# Substitutions in a nanobody directed at an archaeal UPF0033 protein

The target is a UPF0033 domain-containing protein from Archaea.

Target sequence, possibly a single domain of the protein: MSDYETLDLKGEHCPDTFVYTKIKAEEIGYSSGGKLKVIVDYPPAVESIPRSLAQENKGYRVTEVKKTGNNIYEIYIDIPPLE

Starting nanobody, numbered sequentially along the chain: QVQLQESGGGLVQPGGSLRLSCAASGFTVSDDLMSWVRQAPGEGREWVSDISGIYGYTFYADSVKGRFTIARDNVKNTLYLLMDSLKSDDTAVYYCARGELSGPGGSNYEYHWGQGTQVTVSS

Here is the predicted structure of the unmutated complex.
């Protein structure tokens, strides 16, 4: 049982990898906060998602980035409650 | 013009150490995810390690975890692979790689490799 909500973005490229992540993170944050796992098969997202989340200045915290397959990465994000 | 030039390979005994270098020009090593990939004789290419751009996330193949370290020097614009506890199975040509978007709308992501540097581990 994972307490991470999963967002599967395999097959997506910039800018949609960040756009979808931003939308989901806001949904979680404005609900009550939580944890988000984002799955990508687009290696540039490994940096662009954390960088773009940091630029939002909403307290998002990338806690781990894993490589789980050939060009497949998982990005783990803590999302505080937002106001 | 983008160029990747590997160096630092050589002949080493089992248990030995080497540091591979990849001098980059035409881009900044911290702009993109950079990789080391190796190819042993008669085998396909095997991914070894990645380091991400500005944040510097590192990833290692299970076969090299705890023995190899990927690093970079942004001032010299150079990627490194520090190899310790070398084994005969590490014998290969090692390539420095930079990812490149290709295809319509960037739908493909492919690696651009340098020319490689030979590492030979033998007793």
């Amino acid at each position: 049982m994972s307490d991470y909500e999963t967002l599967d973005l395999k097959g997506e490229h910039c800018p949609d990898t960040f756009v979808y992540t931003k939308i989901k993170a806001e949904e979680i944050g404005y609900s009550s906060g939580g944890k988000l796992k984002v799955i990508v098969d687009y290696p540039p997202a490994v940096e662009s998602i954390p960088r773009s989340l940091a630029q939002e200045n909403k307290g998002y915290r990338v806690t781990e980035v894993k490589k789980t397959g050939n060009n497949i990465y998982e990005i783990y994000i803590d999302i505080p409650p937002l106001e | 013009q983008v160029q990747l030039q590997e160096s630092g390979g050589g002949l080493v005994q089992p248990g030995g150490s080497l540091r591979l270098s990849c001098a980059a020009s035409g881009f900044t090593v911290s702009d993109d995810l950079m990789s080391w990939v190796r190819q042993a004789p008669g085998e396909g290419r095997e991914w070894v390690s990645d380091i991400s751009g500005i944040y510097g996330y590192t990833f290692y193949a299970d076969s090299v975890k705890g023995r190899f370290t990927i690093a970079r020097d942004n001032v010299k614009n150079t990627l490194y692979l520090l190899m310790d506890s070398l084994k005969s199975d590490d014998t290969a040509v090692y390539y420095c790689a930079r990812g490149e978007l290709s295809g319509p709308g960037g739908s493909n992501y492919e690696y651009h490799w340098g020319q490689g540097t030979q590492v030979t581990v033998s007793s």

All structures and effects on binding described here are computed predictions, and none has been tested experimentally.

## CDR2 at target Glu47 and CDR3 at target Tyr42 to Pro44

The first candidate has glycine in place of Ile54 in the binder's CDR2 and glycine in place of Ser107 in CDR3. Ile54 makes a backbone hydrogen bond to target Glu47, while Ser107 only grazes target His13. The pair is predicted to be damaging, so the starting design remains the incumbent, the best design so far. Both glycines make only marginal contact, and Glu47 loses its hydrogen bonds to binder positions 52, 53 and 54, although binder Tyr111 gains packing against target Asn71. A flexible glycine at 54 may loosen the loop around the carboxylate, but this candidate does not separate the two substitutions.

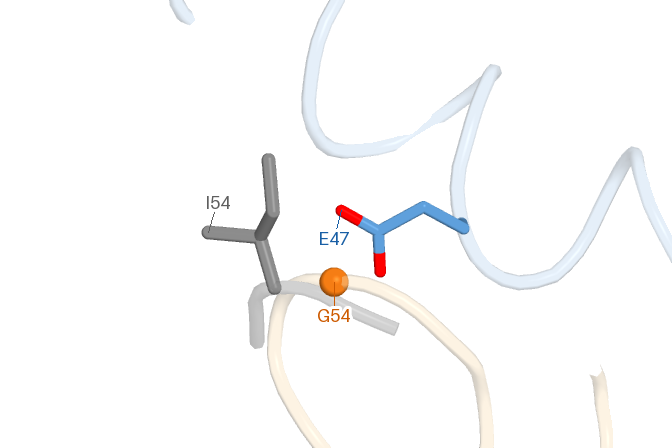
Glycine in place of binder Ile54 beside target Glu47, with the old side chain in gray, the new residue in orange and the target in blue. Here and below, any dashes link polar atoms that lie close in one sampled model; the discussion ignores those that don't recur across predictions.

Next comes tyrosine in place of Gly106, a CDR3 residue in faint contact with target His13 and Tyr42. The substitution is predicted to be tolerated, without benefit, and is not kept. Tyr106 forms a backbone hydrogen bond to target Tyr42, but its ring finds no steady packing, which may be why the added bulk brings nothing.

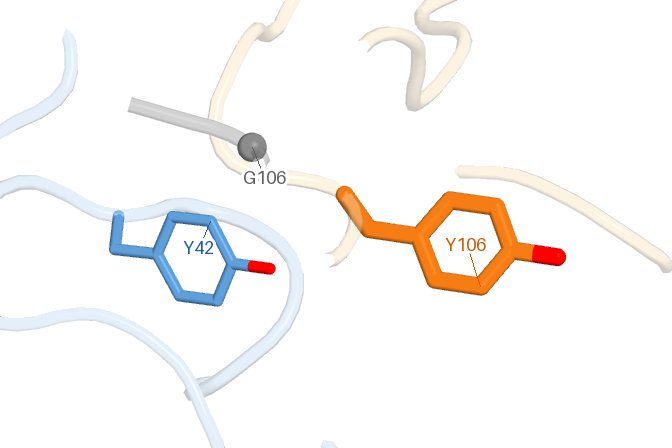
Tyrosine in place of binder Gly106, shown with target Tyr42.

Another CDR3 candidate combines leucine in place of Gly99 with aspartate in place of Gly105. Neither glycine has a persistent contact with the target. The calculation favors this pair, and it becomes the incumbent. Leu99 rests against target Pro43 and Pro44, while Asp105 just reaches target Cys14. Hydrogen bonds also appear between the binder's Gly106 backbone and target Tyr42, and between binder Tyr109 and target Asn71. Covering the nonpolar proline rings with leucine is a plausible source of the gain, though Asp105 could contribute by shaping the loop.

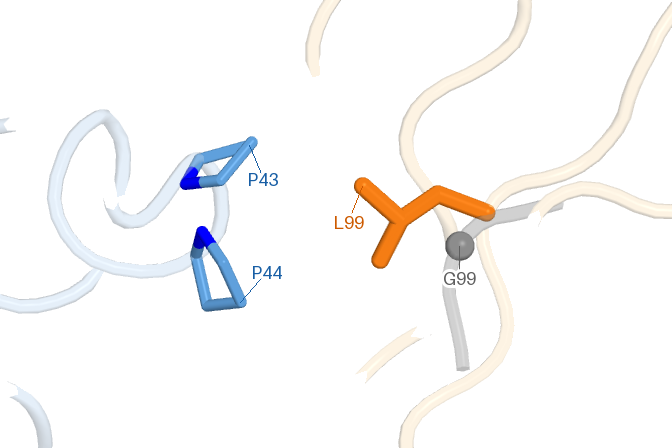
Leucine in place of binder Gly99, shown with target Pro43 and Pro44.

On this background, CDR2 receives tyrosine in place of Ser52 and phenylalanine in place of Ile54. Ser52 lies against target Glu47 and hydrogen-bonds to it, and the Ile54 backbone bonds to the same residue. The result is strongly disfavored, and both substitutions are dropped. The nanobody cannot be placed reliably on the target, so no new contacts can be assigned. The aromatic rings may crowd a turn that fits closely around the glutamate.

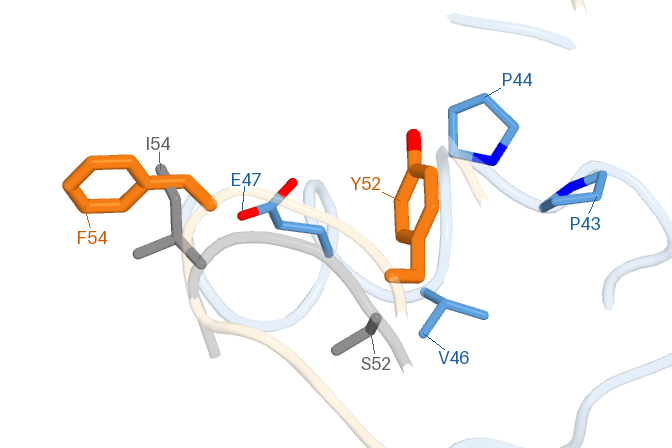
Tyrosine in place of binder Ser52 and phenylalanine in place of Ile54, shown with target Pro43, Pro44, Val46 and Glu47.

Glycine in place of Ser107 is then examined alone. In the incumbent, this binder serine sits against target His13. The calculation finds the change neutral, and serine stays. Gly107 brushes target His13 and Tyr42, suggesting that the serine's packing matters little. This points to Gly54 as the likelier cause of the first candidate's decline, although the CDR3 background now differs.

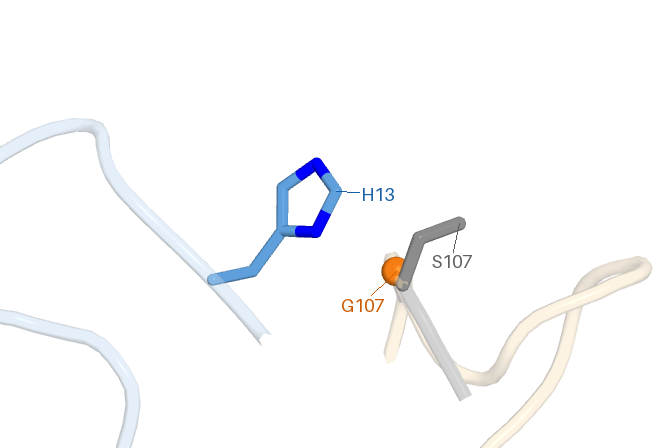
Glycine in place of binder Ser107, shown with target His13.

## Binder residues facing target Tyr42 to Pro50

The next candidate carries glutamine in place of Tyr57 in CDR2 and asparagine in place of Gly106 in CDR3. Tyr57 covers target Val46, Pro50 and Val65, and the Gly106 backbone bonds to target Tyr42. Together the substitutions are predicted to be severely damaging, and the incumbent stands. No dependable binding arrangement emerges. Because position 106 has already accepted tyrosine, the more likely cause is the exchange of an aromatic ring for a flexible, polar amide over a hydrophobic patch, though an effect of Asn106 cannot be excluded.

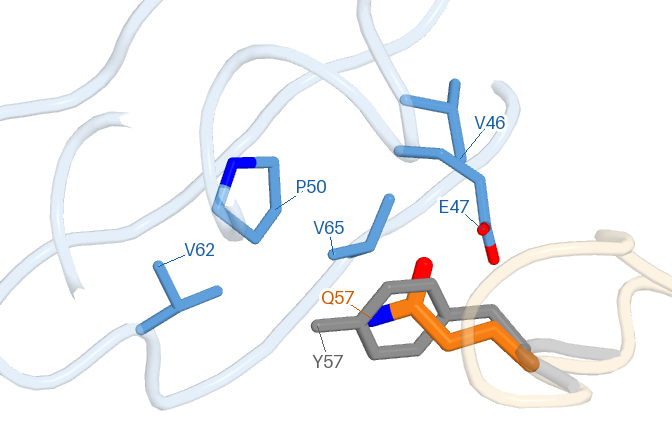
Glutamine in place of binder Tyr57, overlaid on the earlier design's pose with target Val46, Glu47, Pro50, Val62 and Val65.

In CDR1, a candidate has phenylalanine in place of Leu33, which only skims target Pro43 and Tyr73. This substitution is predicted to be advantageous and joins Leu99 and Asp105 in the incumbent. Phe33 packs against both target residues, while binder Tyr109 gives up packing against target Asn71 but retains its hydrogen bond. The larger, flat side chain probably fills space that leucine leaves open, and aromatic rings generally pair well with proline and tyrosine.

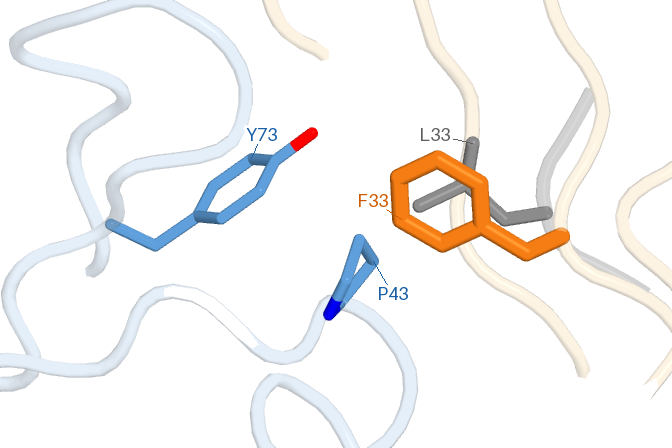
Phenylalanine in place of binder Leu33, shown with target Pro43 and Tyr73.

Glutamate in place of Ser52 is next combined with glycine in place of Ile54, replacing two CDR2 residues that hydrogen-bond to target Glu47. The calculation strongly disfavors the combination, which is discarded. Glu52 lies against target Val46 and Glu47, bringing like charges close together. The backbone bonds from binder positions 53 to 56 to Glu47 all disappear, and a new bond from binder Tyr55 to the backbone of target Arg51 does not compensate. Charge repulsion, added bulk and a looser turn could each contribute.

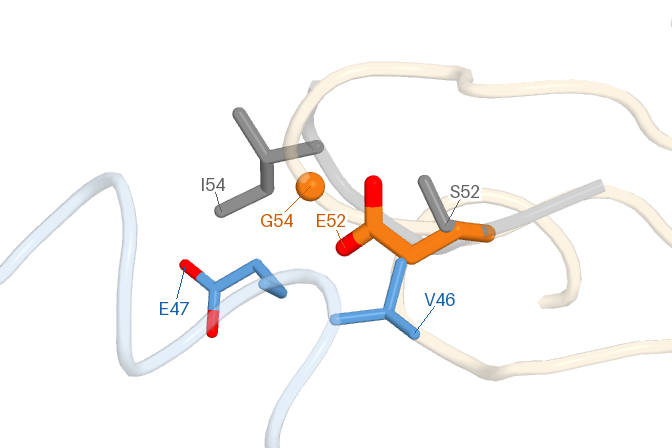
Glutamate in place of binder Ser52 and glycine in place of Ile54, shown with target Val46 and Glu47.

Tryptophan in place of Gly106 revisits the CDR3 position whose backbone bonds to target Tyr42. It is predicted to be tolerated, leaving the incumbent unchanged. Trp106 preserves the backbone bond, and binder Tyr109 gains a hydrogen bond to the backbone of target Asp41 and packing against target Asn71. These additions yield no net advantage, for reasons the contacts do not reveal. Like tyrosine before it, the large ring appears to find no partner on the target.

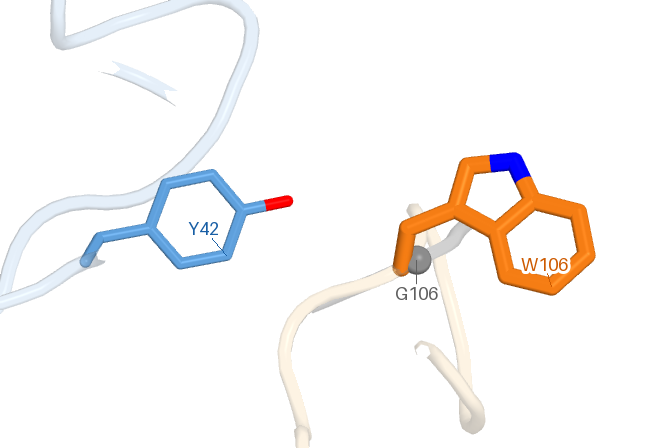
Tryptophan in place of binder Gly106, shown with target Tyr42.

Arginine in place of Ser52 alters only the CDR2 serine that contacts and hydrogen-bonds to target Glu47. The predicted damage is large, and serine is retained. Although arginine could in principle form a salt bridge with glutamate, the modeled complex has no trustworthy orientation. Candidates with aromatic, acidic and basic residues at 52 have now all fared much worse, which suggests that the position needs a small side chain more than a complementary charge.

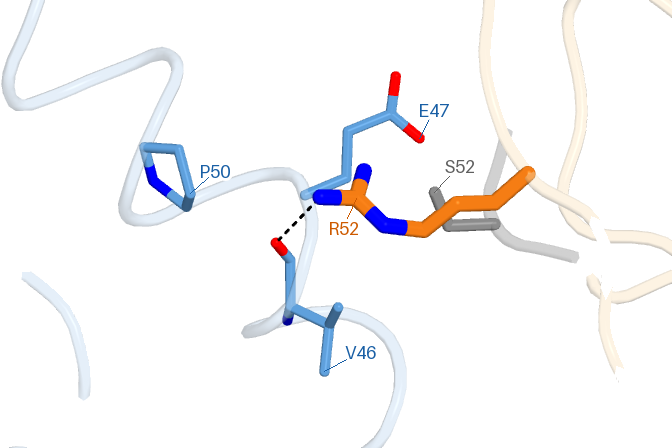
Arginine in place of binder Ser52, shown with target Val46, Glu47 and Pro50.

## CDR3 near target Tyr42, Pro43 and Asn71

A further candidate has methionine in place of Tyr109. This binder tyrosine lies against target Tyr42 and Pro43 and hydrogen-bonds to target Asn71. The calculation neither favors nor disfavors the substitution, and it is not adopted. Met109 keeps the packing without the hydrogen bond, while binder Tyr57 gains contact with target Glu47 and binder Asp105 with target Cys14. The bond to Asn71 seems dispensable, unless these other contacts offset its loss.

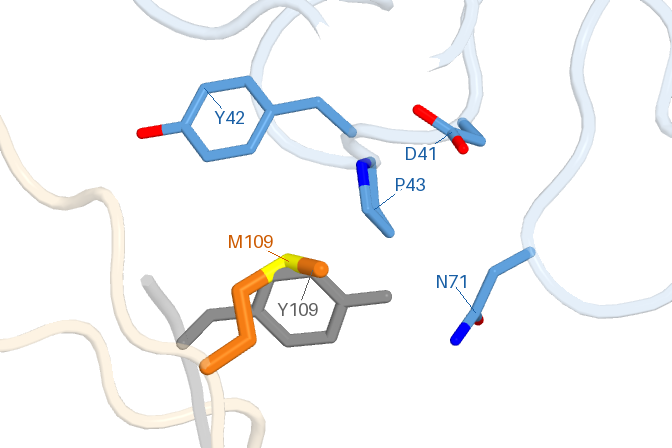
Methionine in place of binder Tyr109, shown with target Asp41, Tyr42, Pro43 and Asn71.

Isoleucine in place of Tyr109 puts a shorter, branched side chain where the binder's ring meets target Tyr42, Pro43 and Asn71. This is also predicted to be tolerated, and tyrosine remains. Ile109 packs only against target Tyr42, so nonpolar contact with that residue may be most of what the position needs to supply.

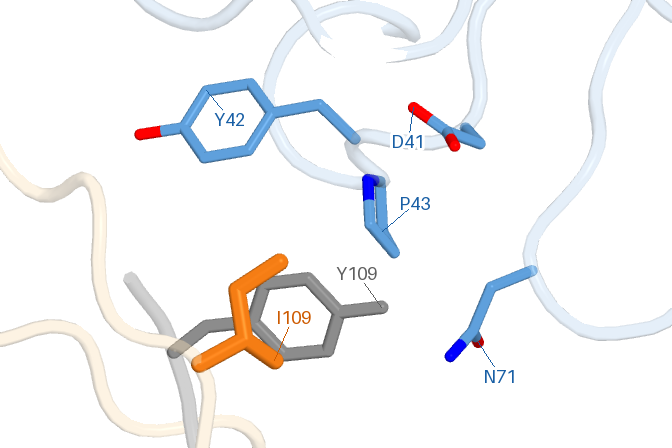
Isoleucine in place of binder Tyr109, shown with target Asp41, Tyr42, Pro43 and Asn71.

With arginine in place of Tyr109, a charged binder residue faces the same target surface. This candidate is disfavored and set aside. Arg109 still contacts target Tyr42 and bonds to the backbone of target Asp41, and binder Tyr57 gains contact with target Glu47. Losing Pro43 and Asn71 is an insufficient explanation, since isoleucine loses both without penalty. More probably, partly shielding the guanidinium group from water costs more than the new bond returns.

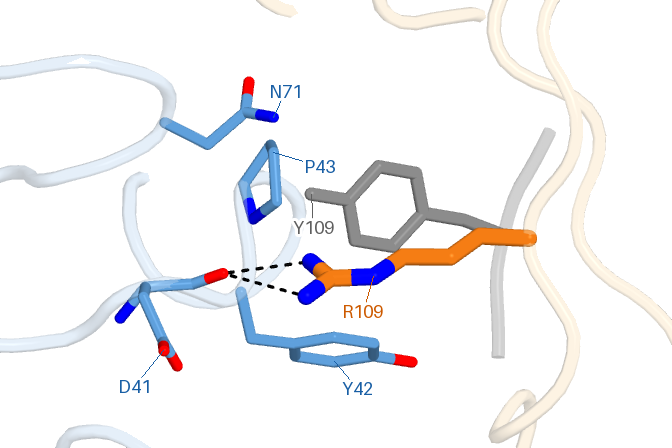
Arginine in place of binder Tyr109, shown with target Asp41, Tyr42, Pro43 and Asn71.

Phenylalanine in place of Leu101 is paired with isoleucine in place of Tyr111, both in CDR3. Leu101 rests on target Pro44. Tyr111, hydrogen-bonded to target Asn71 in the starting design, now touches that residue and target Pro43 only lightly. The pair is predicted to be highly damaging and is not carried forward. Phe101 spreads over both prolines, and Ile111 has no lasting target contact. Binder Leu99 loses its packing against target Pro44, as does binder Tyr109 against target Tyr42 and Pro43. The new ring may displace its neighbors, or removing Tyr111 may leave the loop less well supported.

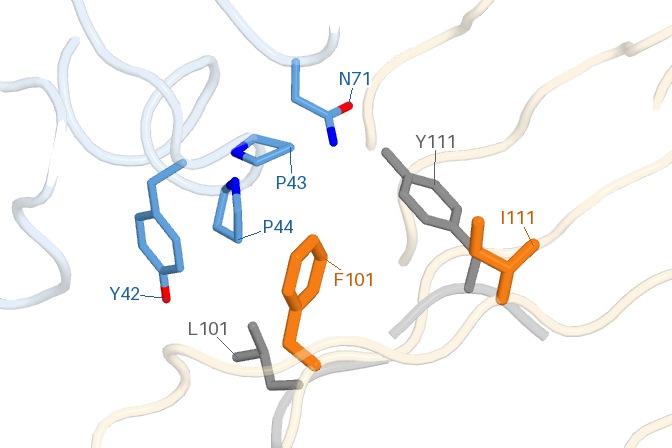
Phenylalanine in place of binder Leu101 and isoleucine in place of Tyr111, shown with target Tyr42, Pro43, Pro44 and Asn71.

Alanine in place of Tyr111 changes just the binder residue that grazes target Pro43 and Asn71. The calculation disfavors it, and the incumbent holds. Ala111 makes no sustained contact, and the rest of the interface is unchanged, so direct contacts hardly explain the decline. The tyrosine may help hold CDR3 in shape, a role that could also account for part of the preceding result.

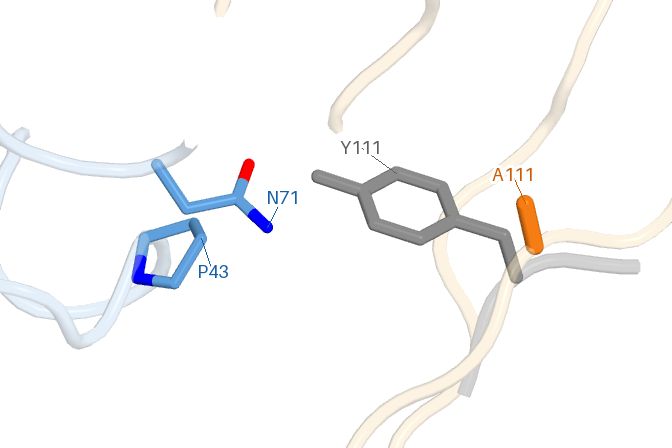
Alanine in place of binder Tyr111, shown with target Pro43 and Asn71.

## The aromatic residues of CDR1 and CDR2

Tryptophan in place of Phe33 is introduced together with phenylalanine in place of Tyr57. Binder Phe33 contacts target Pro43 and Tyr73, and binder Tyr57 covers target Val46, Pro50 and Val65. The candidate is predicted to be damaging, and neither substitution is kept. Both new residues preserve these contacts, and Trp33 also reaches target Val46, but binder Leu99 loses its packing against target Pro44. The bulkier indole may disturb CDR3, or the hydroxyl at 57 may matter in a way the contacts do not show.

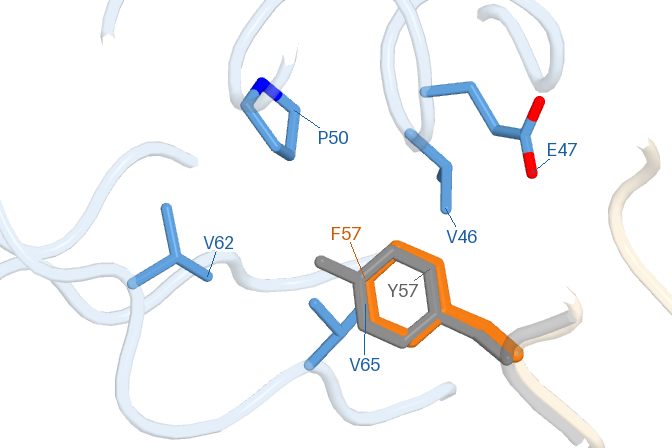
Phenylalanine in place of binder Tyr57, shown with target Val46, Glu47, Pro50, Val62 and Val65.

## The interface as a whole

The best design has phenylalanine in place of Leu33, leucine in place of Gly99 and aspartate in place of Gly105. The calculation strongly favors it over the starting nanobody, with moderate confidence in the modeled interface.

Final sequence: QVQLQESGGGLVQPGGSLRLSCAASGFTVSDDFMSWVRQAPGEGREWVSDISGIYGYTFYADSVKGRFTIARDNVKNTLYLLMDSLKSDDTAVYYCARLELSGPDGSNYEYHWGQGTQVTVSS

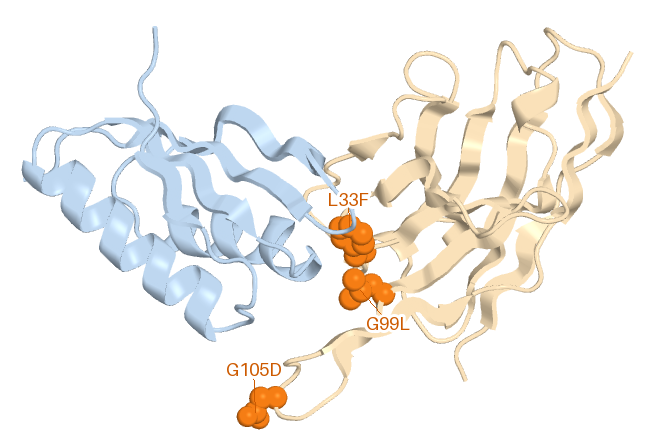
The whole final complex, with the target in pale blue, the binder in pale orange and the side chains that differ from the start as orange spheres.

The predictions favor a binder that holds target Glu47 in a compact CDR2 turn, using a small hydrogen-bonding serine at 52 and the backbone of residues 53 to 56, with isoleucine retained at 54. Beside this turn, binder Tyr57 and Phe59 provide aromatic cover for target Val46 and Val65. Binder Trp47 packs against target Lys67, and binder Asp50 forms a salt bridge with that lysine and a hydrogen bond with target Tyr73. Binder positions 47, 50 and 59 are never varied, so their importance is inferred from contacts alone.

Around target Pro43 and Pro44, the predictions favor close-fitting hydrophobic side chains: phenylalanine at binder position 33 and leucines at 99 and 101, with Leu99 assessed only alongside Asp105. Binder position 109 accepts tyrosine, methionine or isoleucine, position 111 fares best as tyrosine, and single substitutions at 106 and 107 make little difference.

The clearest things to avoid in the binder are a large residue at 52, arginine at 109 and alanine at 111. Glycine at 54, glutamine at 57 and further bulk at 33 or 101 also appear in disfavored candidates, although always together with a second substitution.